This site asks a binder to meet a run of carboxylates, along a helix and its tail, while also covering a neighbouring hydrophobic patch and a loop with exposed backbone. Charged and polar groups are costly to take out of water unless they find partners. The target was a DUF6514 family protein from Dysosmobacter, and the binder was a nanobody.

Target sequence: MEKSLAGIAWCKGNPVHYYLLTEELENELKLYGVSVSYLGETAQTRGLTLSYQGAMRLLDLLRRGTVTPVTACDVVMDWLLDQD

Starting nanobody: QVQLVESGGGLVQAGGSLRLSCAASGRSISRYSMGWFRQAQGKEREFVATINKYGNSTYYTNSVKGRFTISRDDATNTVYLQMNSLKPEDTAIYYCAASRLGYLNDGRDPGIYLYWGQGTQVTVSS

Modelled complex:
């Protein structure tokens, strides 16, 4: 599993890091997740989507809203459930 | 789809009060953070207030702290902005907005809000 920095936000003067998680599957398919780190705490959701663009849009949203680990999993779950 | 309709705007004397309402339809707002923005003539839209999905965390722009209160009533699918001690600089079109992020540490970026109302005019005369 690979972890790559996708963005940074600032919360109360300290950085929040947003990472793309990439798991390689057979036949060059990739499965994407997200990770959020702040003040030594990390929250992550592995295996969220096969869509790179979807994962990157979620990461951009998390960054712009300065989502931190304490609520990250709840926010990601709400995002998944909010489908039309 | 969520449709947001603001009401309660109008003309008021400086020092007065107004309560804005934002009626949501199409689906429940229970998972959304809700926000108010305003736009004065010739200015960019600016953040006013935000409230998380549970109503237990609120944030305000500095110029309205202590005067404005955001609240939500998920049973009636409505968000409110109580505006007290109004000043002429509060004159603007006020917009209600909804974000798919149910928790926010920074609600100031309009780009995190997916649904927007058409706005209601608030005019505060001196």
């Amino acid at each position: 599993m690979e972890k790559s920095l996708a963005g940074i936000a600032w919360c109360k003067g300290n950085p929040v890091h947003y990472y793309l998680l990439t798991e390689e599957l057979e036949n060059e398919l990739k499965l994407y997740g997200v990770s959020v780190s702040y003040l030594g705490e990390t929250a992550q959701t592995r295996g969220l989507t096969l869509s790179y663009q979807g994962a990157m849009r979620l990461l951009d949203l998390l960054r712009r809203g300065t989502v931190t680990p304490v609520t990250a999993c709840d926010v990601v779950m709400d995002w998944l459930l909010d489908q039309d | 789809q969520v449709q947001l309709v603001e009401s309660g705007g109008g003309l008021v004397q400086a020092g007065g009060s107004l309560r804005l309402s934002c009626a949501a339809s199409g689906r429940s707002i229970s998972r959304y953070s809700m926000g108010w923005f305003r736009q004065a003539q010739g200015k960019e839209r600016e953040f006013v207030a935000t409230i998380n999905k549970y109503g237990n965390s609120t944030y305000y722009t500095n110029s309205v702290k202590g005067r404005f209160t955001i609240s939500r009533d998920d049973a009636t699918n409505t968000v409110y902005l109580q505006m007290n001690s109004l000043k002429p600089e509060d004159t603007a079109i006020y917009y209600c907005a909804a974000s798919r992020l149910g928790y926010l540490n920074d609600g100031r970026d309009p780009g995190i809000y997916l649904y927007w109302g058409q706005g209601t005019q608030v005019t505060v005369s001196s």

All structures and effects on binding were computed, not measured. Numbering is sequential along each chain, without an antibody scheme.

Initially, binder Arg27, Arg31 and Tyr32 in CDR1, Lys53 in CDR2 and Arg100 in CDR3 faced the target's Asp74, Asp78, Asp82 and Asp84. CDR3 also covered the hydrophobic patch and the loop around target Gly65. Each design was made from, and compared with, the best nanobody so far, called the parent.

## Design 1

Tyr32→Arg + Ser33→Ala came out ahead in the prediction and became the parent. Tyrosine had hydrogen-bonded to target Asp82, where arginine now formed a salt bridge. Binder Leu101 gained packing against target Leu62 and Trp79, while binder Leu104 loosened from target Gly65. Position 33 had no steady contact either way, so charge pairing was the likelier cause, though it was not isolated.

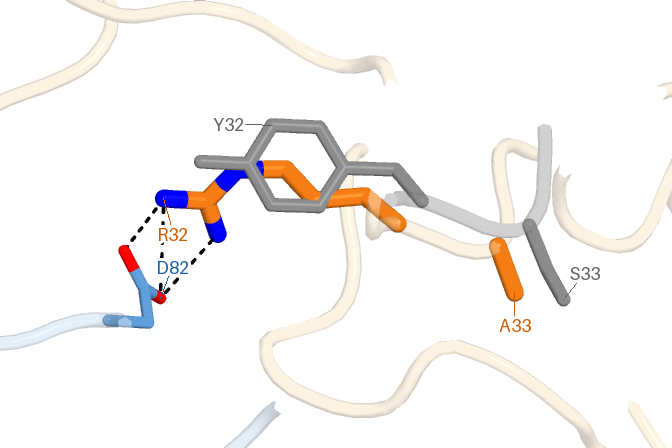
Tyr32→Arg + Ser33→Ala near target Asp82, with old side chains gray, new ones orange and target residues blue. Only one of the repeated predictions is pictured each time, with dashes for its possible hydrogen bonds; the text counts only contacts that most of the models share.

## Design 2

Gly102→Ala + Tyr103→Asn gave a large predicted loss. In the parent's CDR3, Gly102 grazed target Asp78 and Tyr103 rested against target Thr71. The variant could not be placed reliably, leaving no contacts to explain the result.

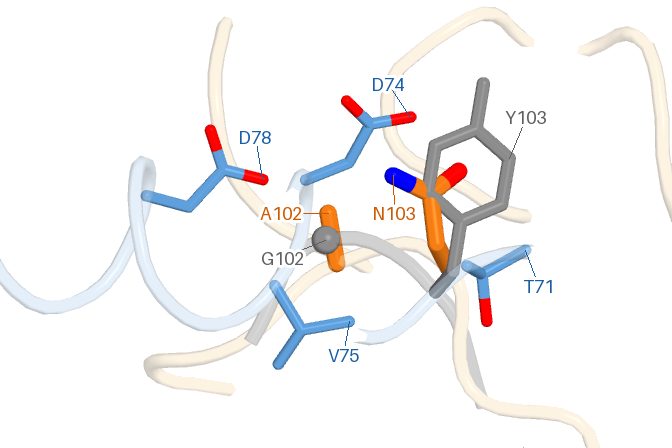
Gly102→Ala + Tyr103→Asn with target Thr71, Asp74, Val75 and Asp78.

## Design 3

With Leu101→Met + Tyr115→Asn, the modelled interface deteriorated sharply. Methionine kept leucine's contacts with target Leu61, Leu62 and Val75 but missed Trp79, and the shorter asparagine lost tyrosine's hydrogen bond to target Asp84. Binder Arg32 picked up that aspartate, while binder Arg27 released target Asp82. Either mutation could have been responsible.

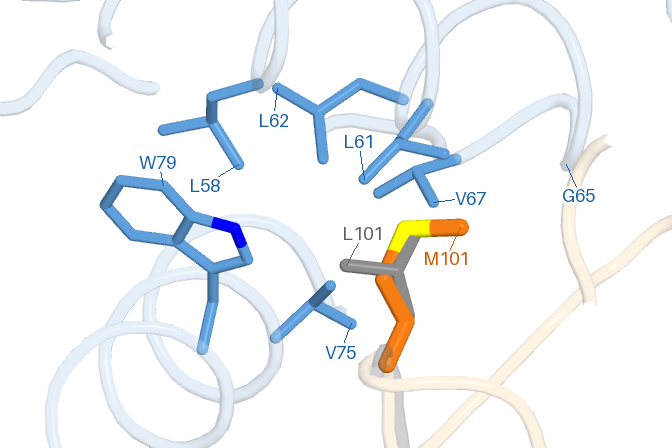
Leu101→Met among target Leu61, Leu62, Val75 and Trp79.

## Design 4

Arg31→Leu + Arg32→Phe was expected to reduce affinity greatly. The arginines had paired with target Asp78 and Asp82, respectively, which hydrophobic side chains cannot do. That plausibly explained why no dependable binding arrangement emerged.

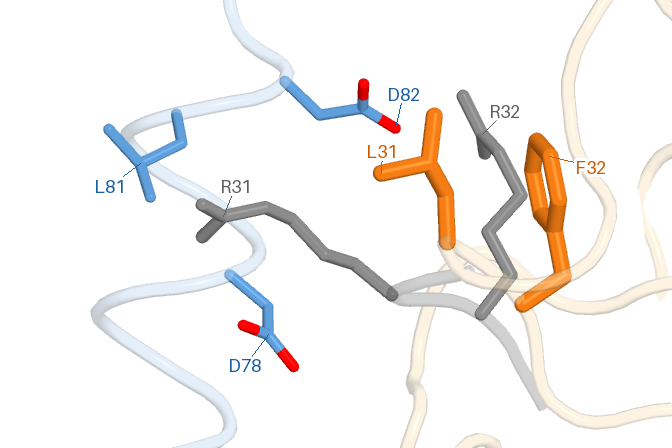
Arg31→Leu + Arg32→Phe beside target Asp78, Leu81 and Asp82.

## Design 5

Leu101→Trp + Tyr103→Ile + Asn105→Asp fell far behind in the prediction. Binder Leu101 had occupied the hydrophobic patch, Tyr103 had touched target Thr71, and Asn105 had shared a backbone hydrogen bond with target Gly65. Tryptophan may have crowded the patch, but the complex was too uncertain to tell.

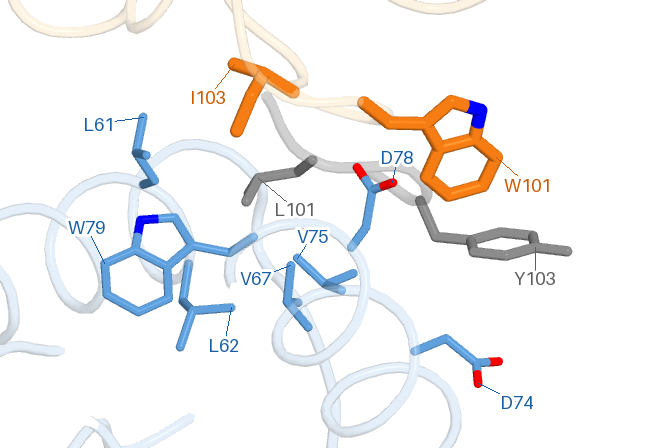
Leu101→Trp + Tyr103→Ile with target Leu61, Leu62, Val75 and Trp79.

## Design 6

Arg32→Tyr + Tyr103→Phe was predicted to impair binding severely. The salt bridge to target Asp82 reverted to a hydrogen bond. Phenylalanine kept target Thr71 and added Val75, but binder Leu101 lost target Trp79 and binder Tyr115 lost target Asp84. The extra packing apparently did not compensate.

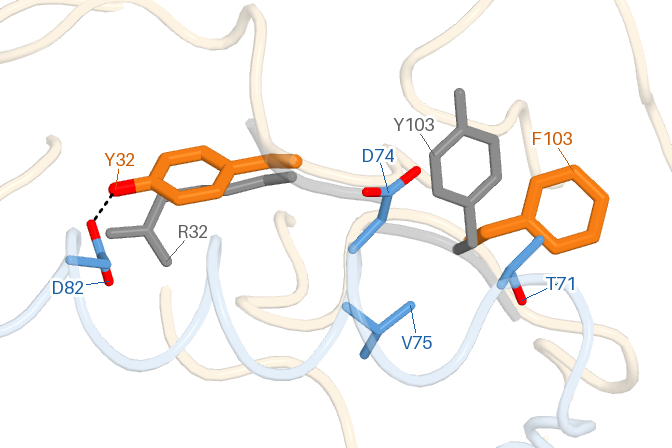
Arg32→Tyr + Tyr103→Phe with target Thr71, Asp74, Val75 and Asp82.

## Design 7

Tyr103→His + Asn105→Asp produced a steep predicted loss. The original residues had lain against target Thr71 and Thr66, and their replacements could not be located with confidence. An added carboxylate might suit this acidic target poorly, but the two effects were not separated.

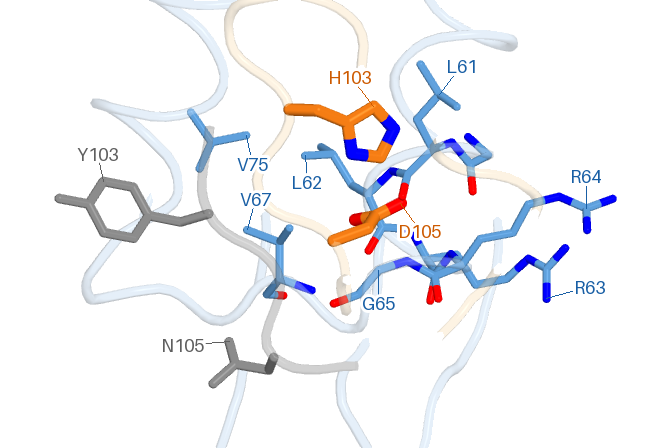
Tyr103→His + Asn105→Asp, overlaid on the parent's pose, with target Arg64, Gly65, Val67 and Val75.

## Design 8

The modelled interface deteriorated greatly with Arg100→Leu + Gly102→Arg. Leucine packed against target Leu61, Asp78 and Trp79 but gave up arginine's hydrogen bonds to the backbone of target Trp79 and Asp82. The new Arg102 paired with target Asp78, while the binder shifted and its Lys53 lost both target Asp74 and Asp78. The added charge seemed to displace an existing partner.

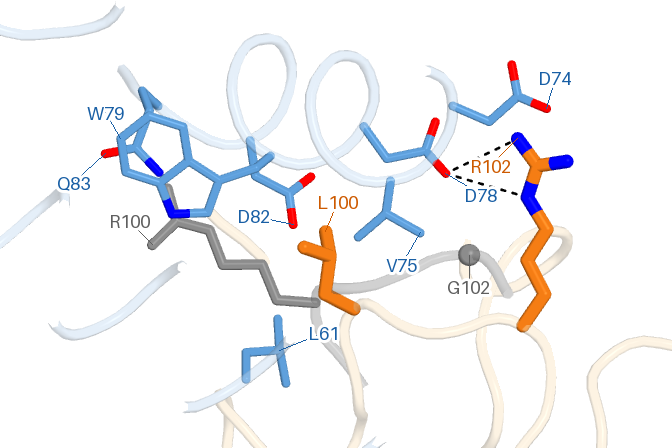
Arg100→Leu + Gly102→Arg near target Leu61, Asp78, Trp79 and Asp82.

## Design 9

Arg27→Tyr + Leu101→Phe + Tyr103→Asp came out far behind in the prediction. Binder Arg27 had bridged target Asp82 and Asp84. Lost positive charge, a new acid and extra bulk at the hydrophobic patch were all candidates, with no trustworthy structure to decide among them.

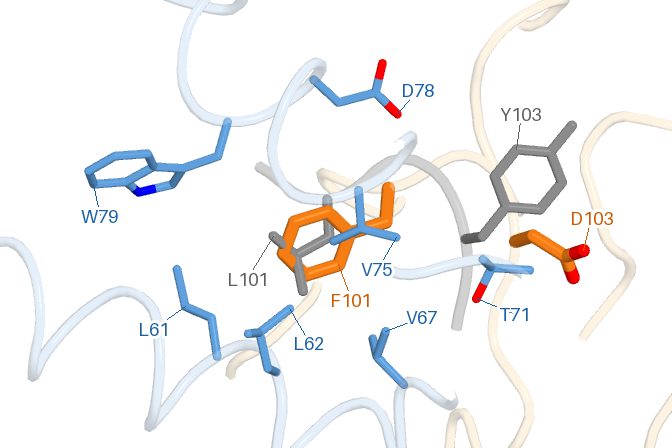
Leu101→Phe + Tyr103→Asp with target Leu61, Thr71, Val75 and Trp79.

## Design 10

Arg32→Asn + Tyr103→Asp was expected to reduce affinity. Asparagine offered target Asp82 a hydrogen bond in place of a salt bridge, and aspartate only brushed target Thr71, where tyrosine had packed. Binder Arg100 also lost its bond to the backbone of target Asp82. New hydrogen bonds from binder Tyr54 and Tyr115 apparently fell short of replacing these.

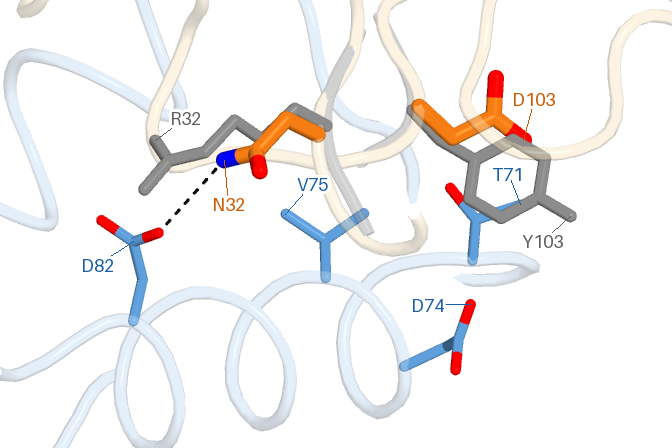
Arg32→Asn + Tyr103→Asp with target Thr71, Asp74, Val75 and Asp82.

## Design 11

A large predicted loss followed Arg31→Leu + Gly111→Phe + Ile112→Val. The mutations removed a partner for target Asp78, added bulk where glycine had skimmed target Leu61 and Arg64, and shortened a side chain lying against target Arg64 and Gly65. The binder's position became uncertain, leaving the cause unresolved.

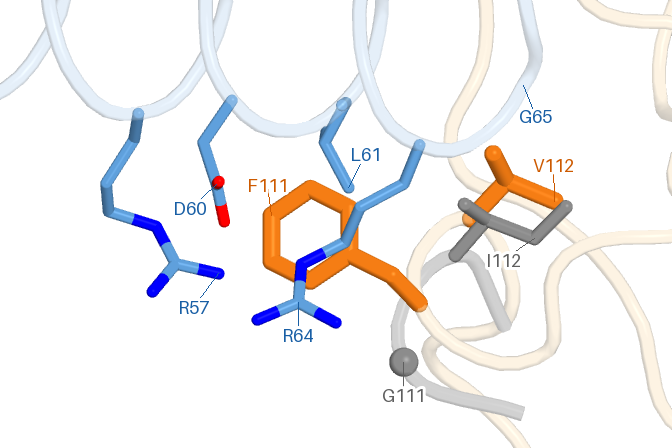
Gly111→Phe + Ile112→Val, overlaid on the parent's pose, with target Leu61, Arg64 and Gly65.

## Design 12

Leu114→Gln + Tyr115→Arg was predicted to improve binding and became the parent. At the end of CDR3, arginine replaced a hydrogen bond to target Asp84 with a salt bridge, and glutamine lightly touched target Leu61, where leucine had made no steady contact. Binder Arg32 also reached target Asp84, although binder Arg27 lost its bridge to target Asp82. Better pairing of the acidic tail probably helped.

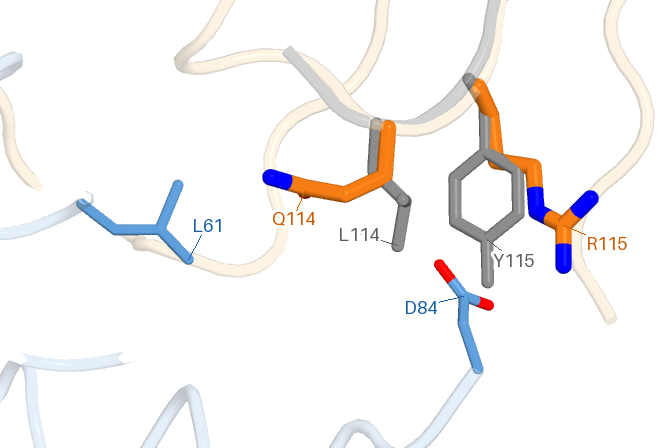
Leu114→Gln + Tyr115→Arg beside target Leu61 and Asp84.

## Design 13

Arg32→His + Asp106→Thr was expected to reduce affinity sharply. Mostly neutral histidine would be a poor substitute for an arginine bridging target Asp82 and Asp84. Binder Asp106 had bonded to target Gly65 through its backbone, and the variant was modelled too uncertainly to show whether that survived.

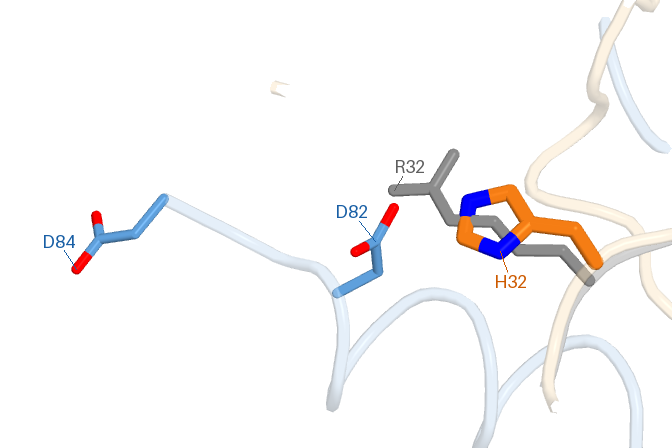
Arg32→His with target Asp82 and Asp84.

## Design 14

Arg32→Pro + Leu104→Phe ended far behind in the prediction, without a reliable complex. Binder Leu104 had scarcely met target Gly65, so suspicion fell more on proline, which removed the charge facing target Asp82 and Asp84 and may have distorted CDR1.

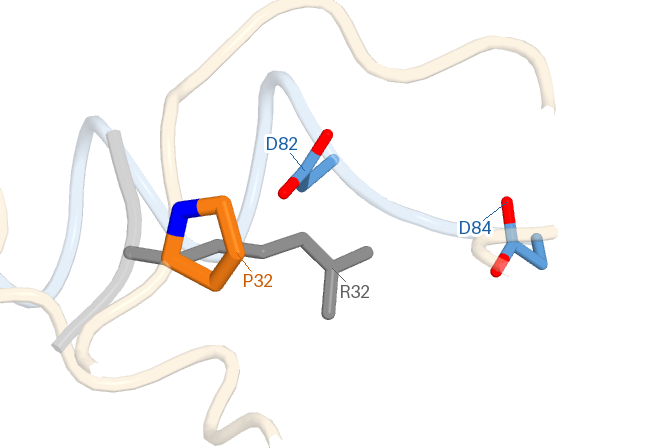
Arg32→Pro with target Asp82 and Asp84.

## Design 15

Tyr54→Arg + Tyr103→His + Leu104→Met gave a predicted gain and became the parent. In CDR2, arginine turned a glancing contact with target Asp74 into a salt bridge. Histidine kept the packing against target Thr71, and methionine settled against target Gly65. Binder Arg27 regained target Asp82, though binder Leu101 lost target Leu62 and Trp79.

No single mutation could be credited. Still, histidine's acceptance here suggested that Asn105→Asp had been the trouble in design 7, albeit in a different background.

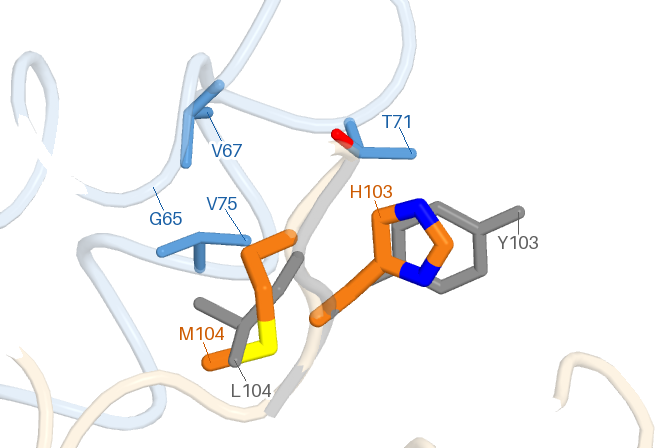
Tyr103→His + Leu104→Met with target Gly65, Val67, Thr71 and Val75.

## Design 16

Arg100→Leu + Leu101→Phe + Asp106→Ser was predicted to impair binding greatly. No convincing placement emerged. As in design 8, leucine could not supply arginine's hydrogen bonds to the target backbone, and phenylalanine may have fitted poorly against target Leu61 and Val75.

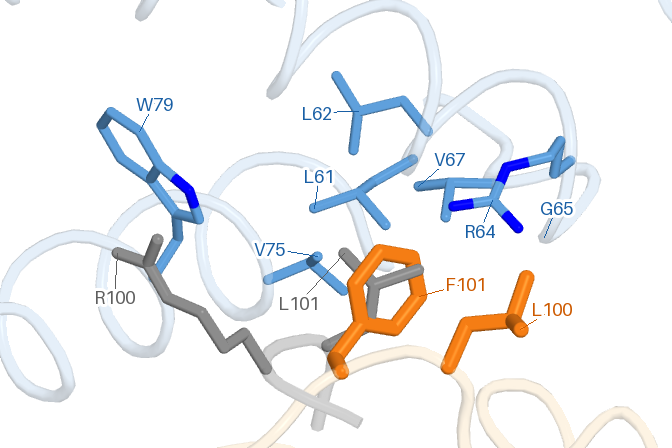
Arg100→Leu + Leu101→Phe near target Leu61, Leu62, Val75 and Trp79.

## Design 17

With Arg54→Tyr + Asn105→Arg, the modelled interface deteriorated severely. Position 54 lost its salt bridge to target Asp74. Binder Arg105 kept the backbone bond to target Gly65 and packed against target Cys11, Thr66 and Thr68, but came close to target Lys12. Lost attraction and new repulsion probably outweighed the added contacts, including those from binder His103 to target Asp74 and Val75.

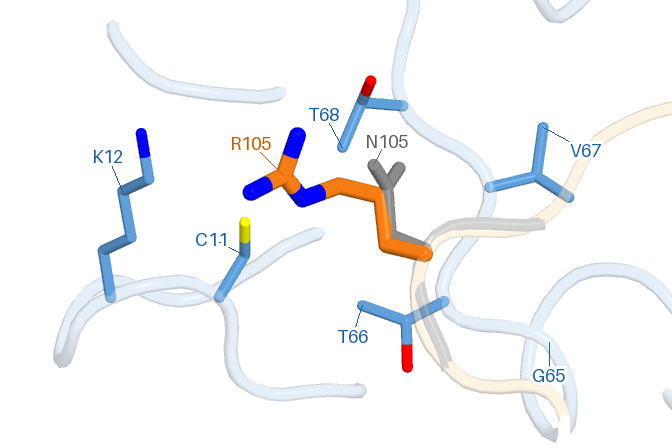
Asn105→Arg among target Cys11, Lys12, Gly65, Thr66 and Thr68.

## The final design and the target's preferences

Design 15 was the best overall, far ahead of the start in the prediction. It carried Tyr32→Arg + Ser33→Ala + Tyr54→Arg + Tyr103→His + Leu104→Met + Leu114→Gln + Tyr115→Arg.

Final sequence: QVQLVESGGGLVQAGGSLRLSCAASGRSISRRAMGWFRQAQGKEREFVATINKRGNSTYYTNSVKGRFTISRDDATNTVYLQMNSLKPEDTAIYYCAASRLGHMNDGRDPGIYQRWGQGTQVTVSS

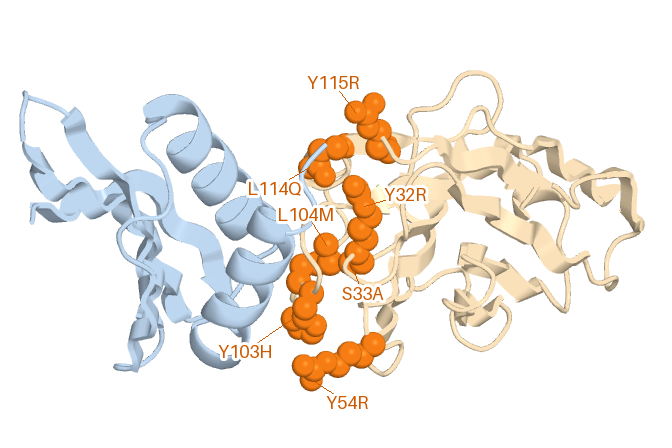
The final complex, with the target pale blue, the binder pale orange and side chains that differ from the start as orange spheres.

The predictions favored positive side chains facing the target's aspartates: binder Arg27, Arg31, Arg32, Lys53 and Arg54. Binder Arg115 arrived with a gain, although its salt bridge was not among the final contacts. In CDR3, they favored Arg100 for hydrogen bonds to target backbone, Leu101 for the hydrophobic patch, and histidine or tyrosine at 103. Binder Asn105 and Asp106 held target Gly65 backbone to backbone, flanked by packing from binder Met104 and Ile112, while binder Asp109 paired with target Arg64.

Because mutations always came in groups, the warnings remain inferences. The predictions disfavored neutralizing the interface arginines, replacing Leu101 with methionine or an aromatic residue, and putting acids at 103 or 105. Even positive charge needed a suitable place: it was favored beside target carboxylates, but not where it competed with binder Lys53 or approached target Lys12.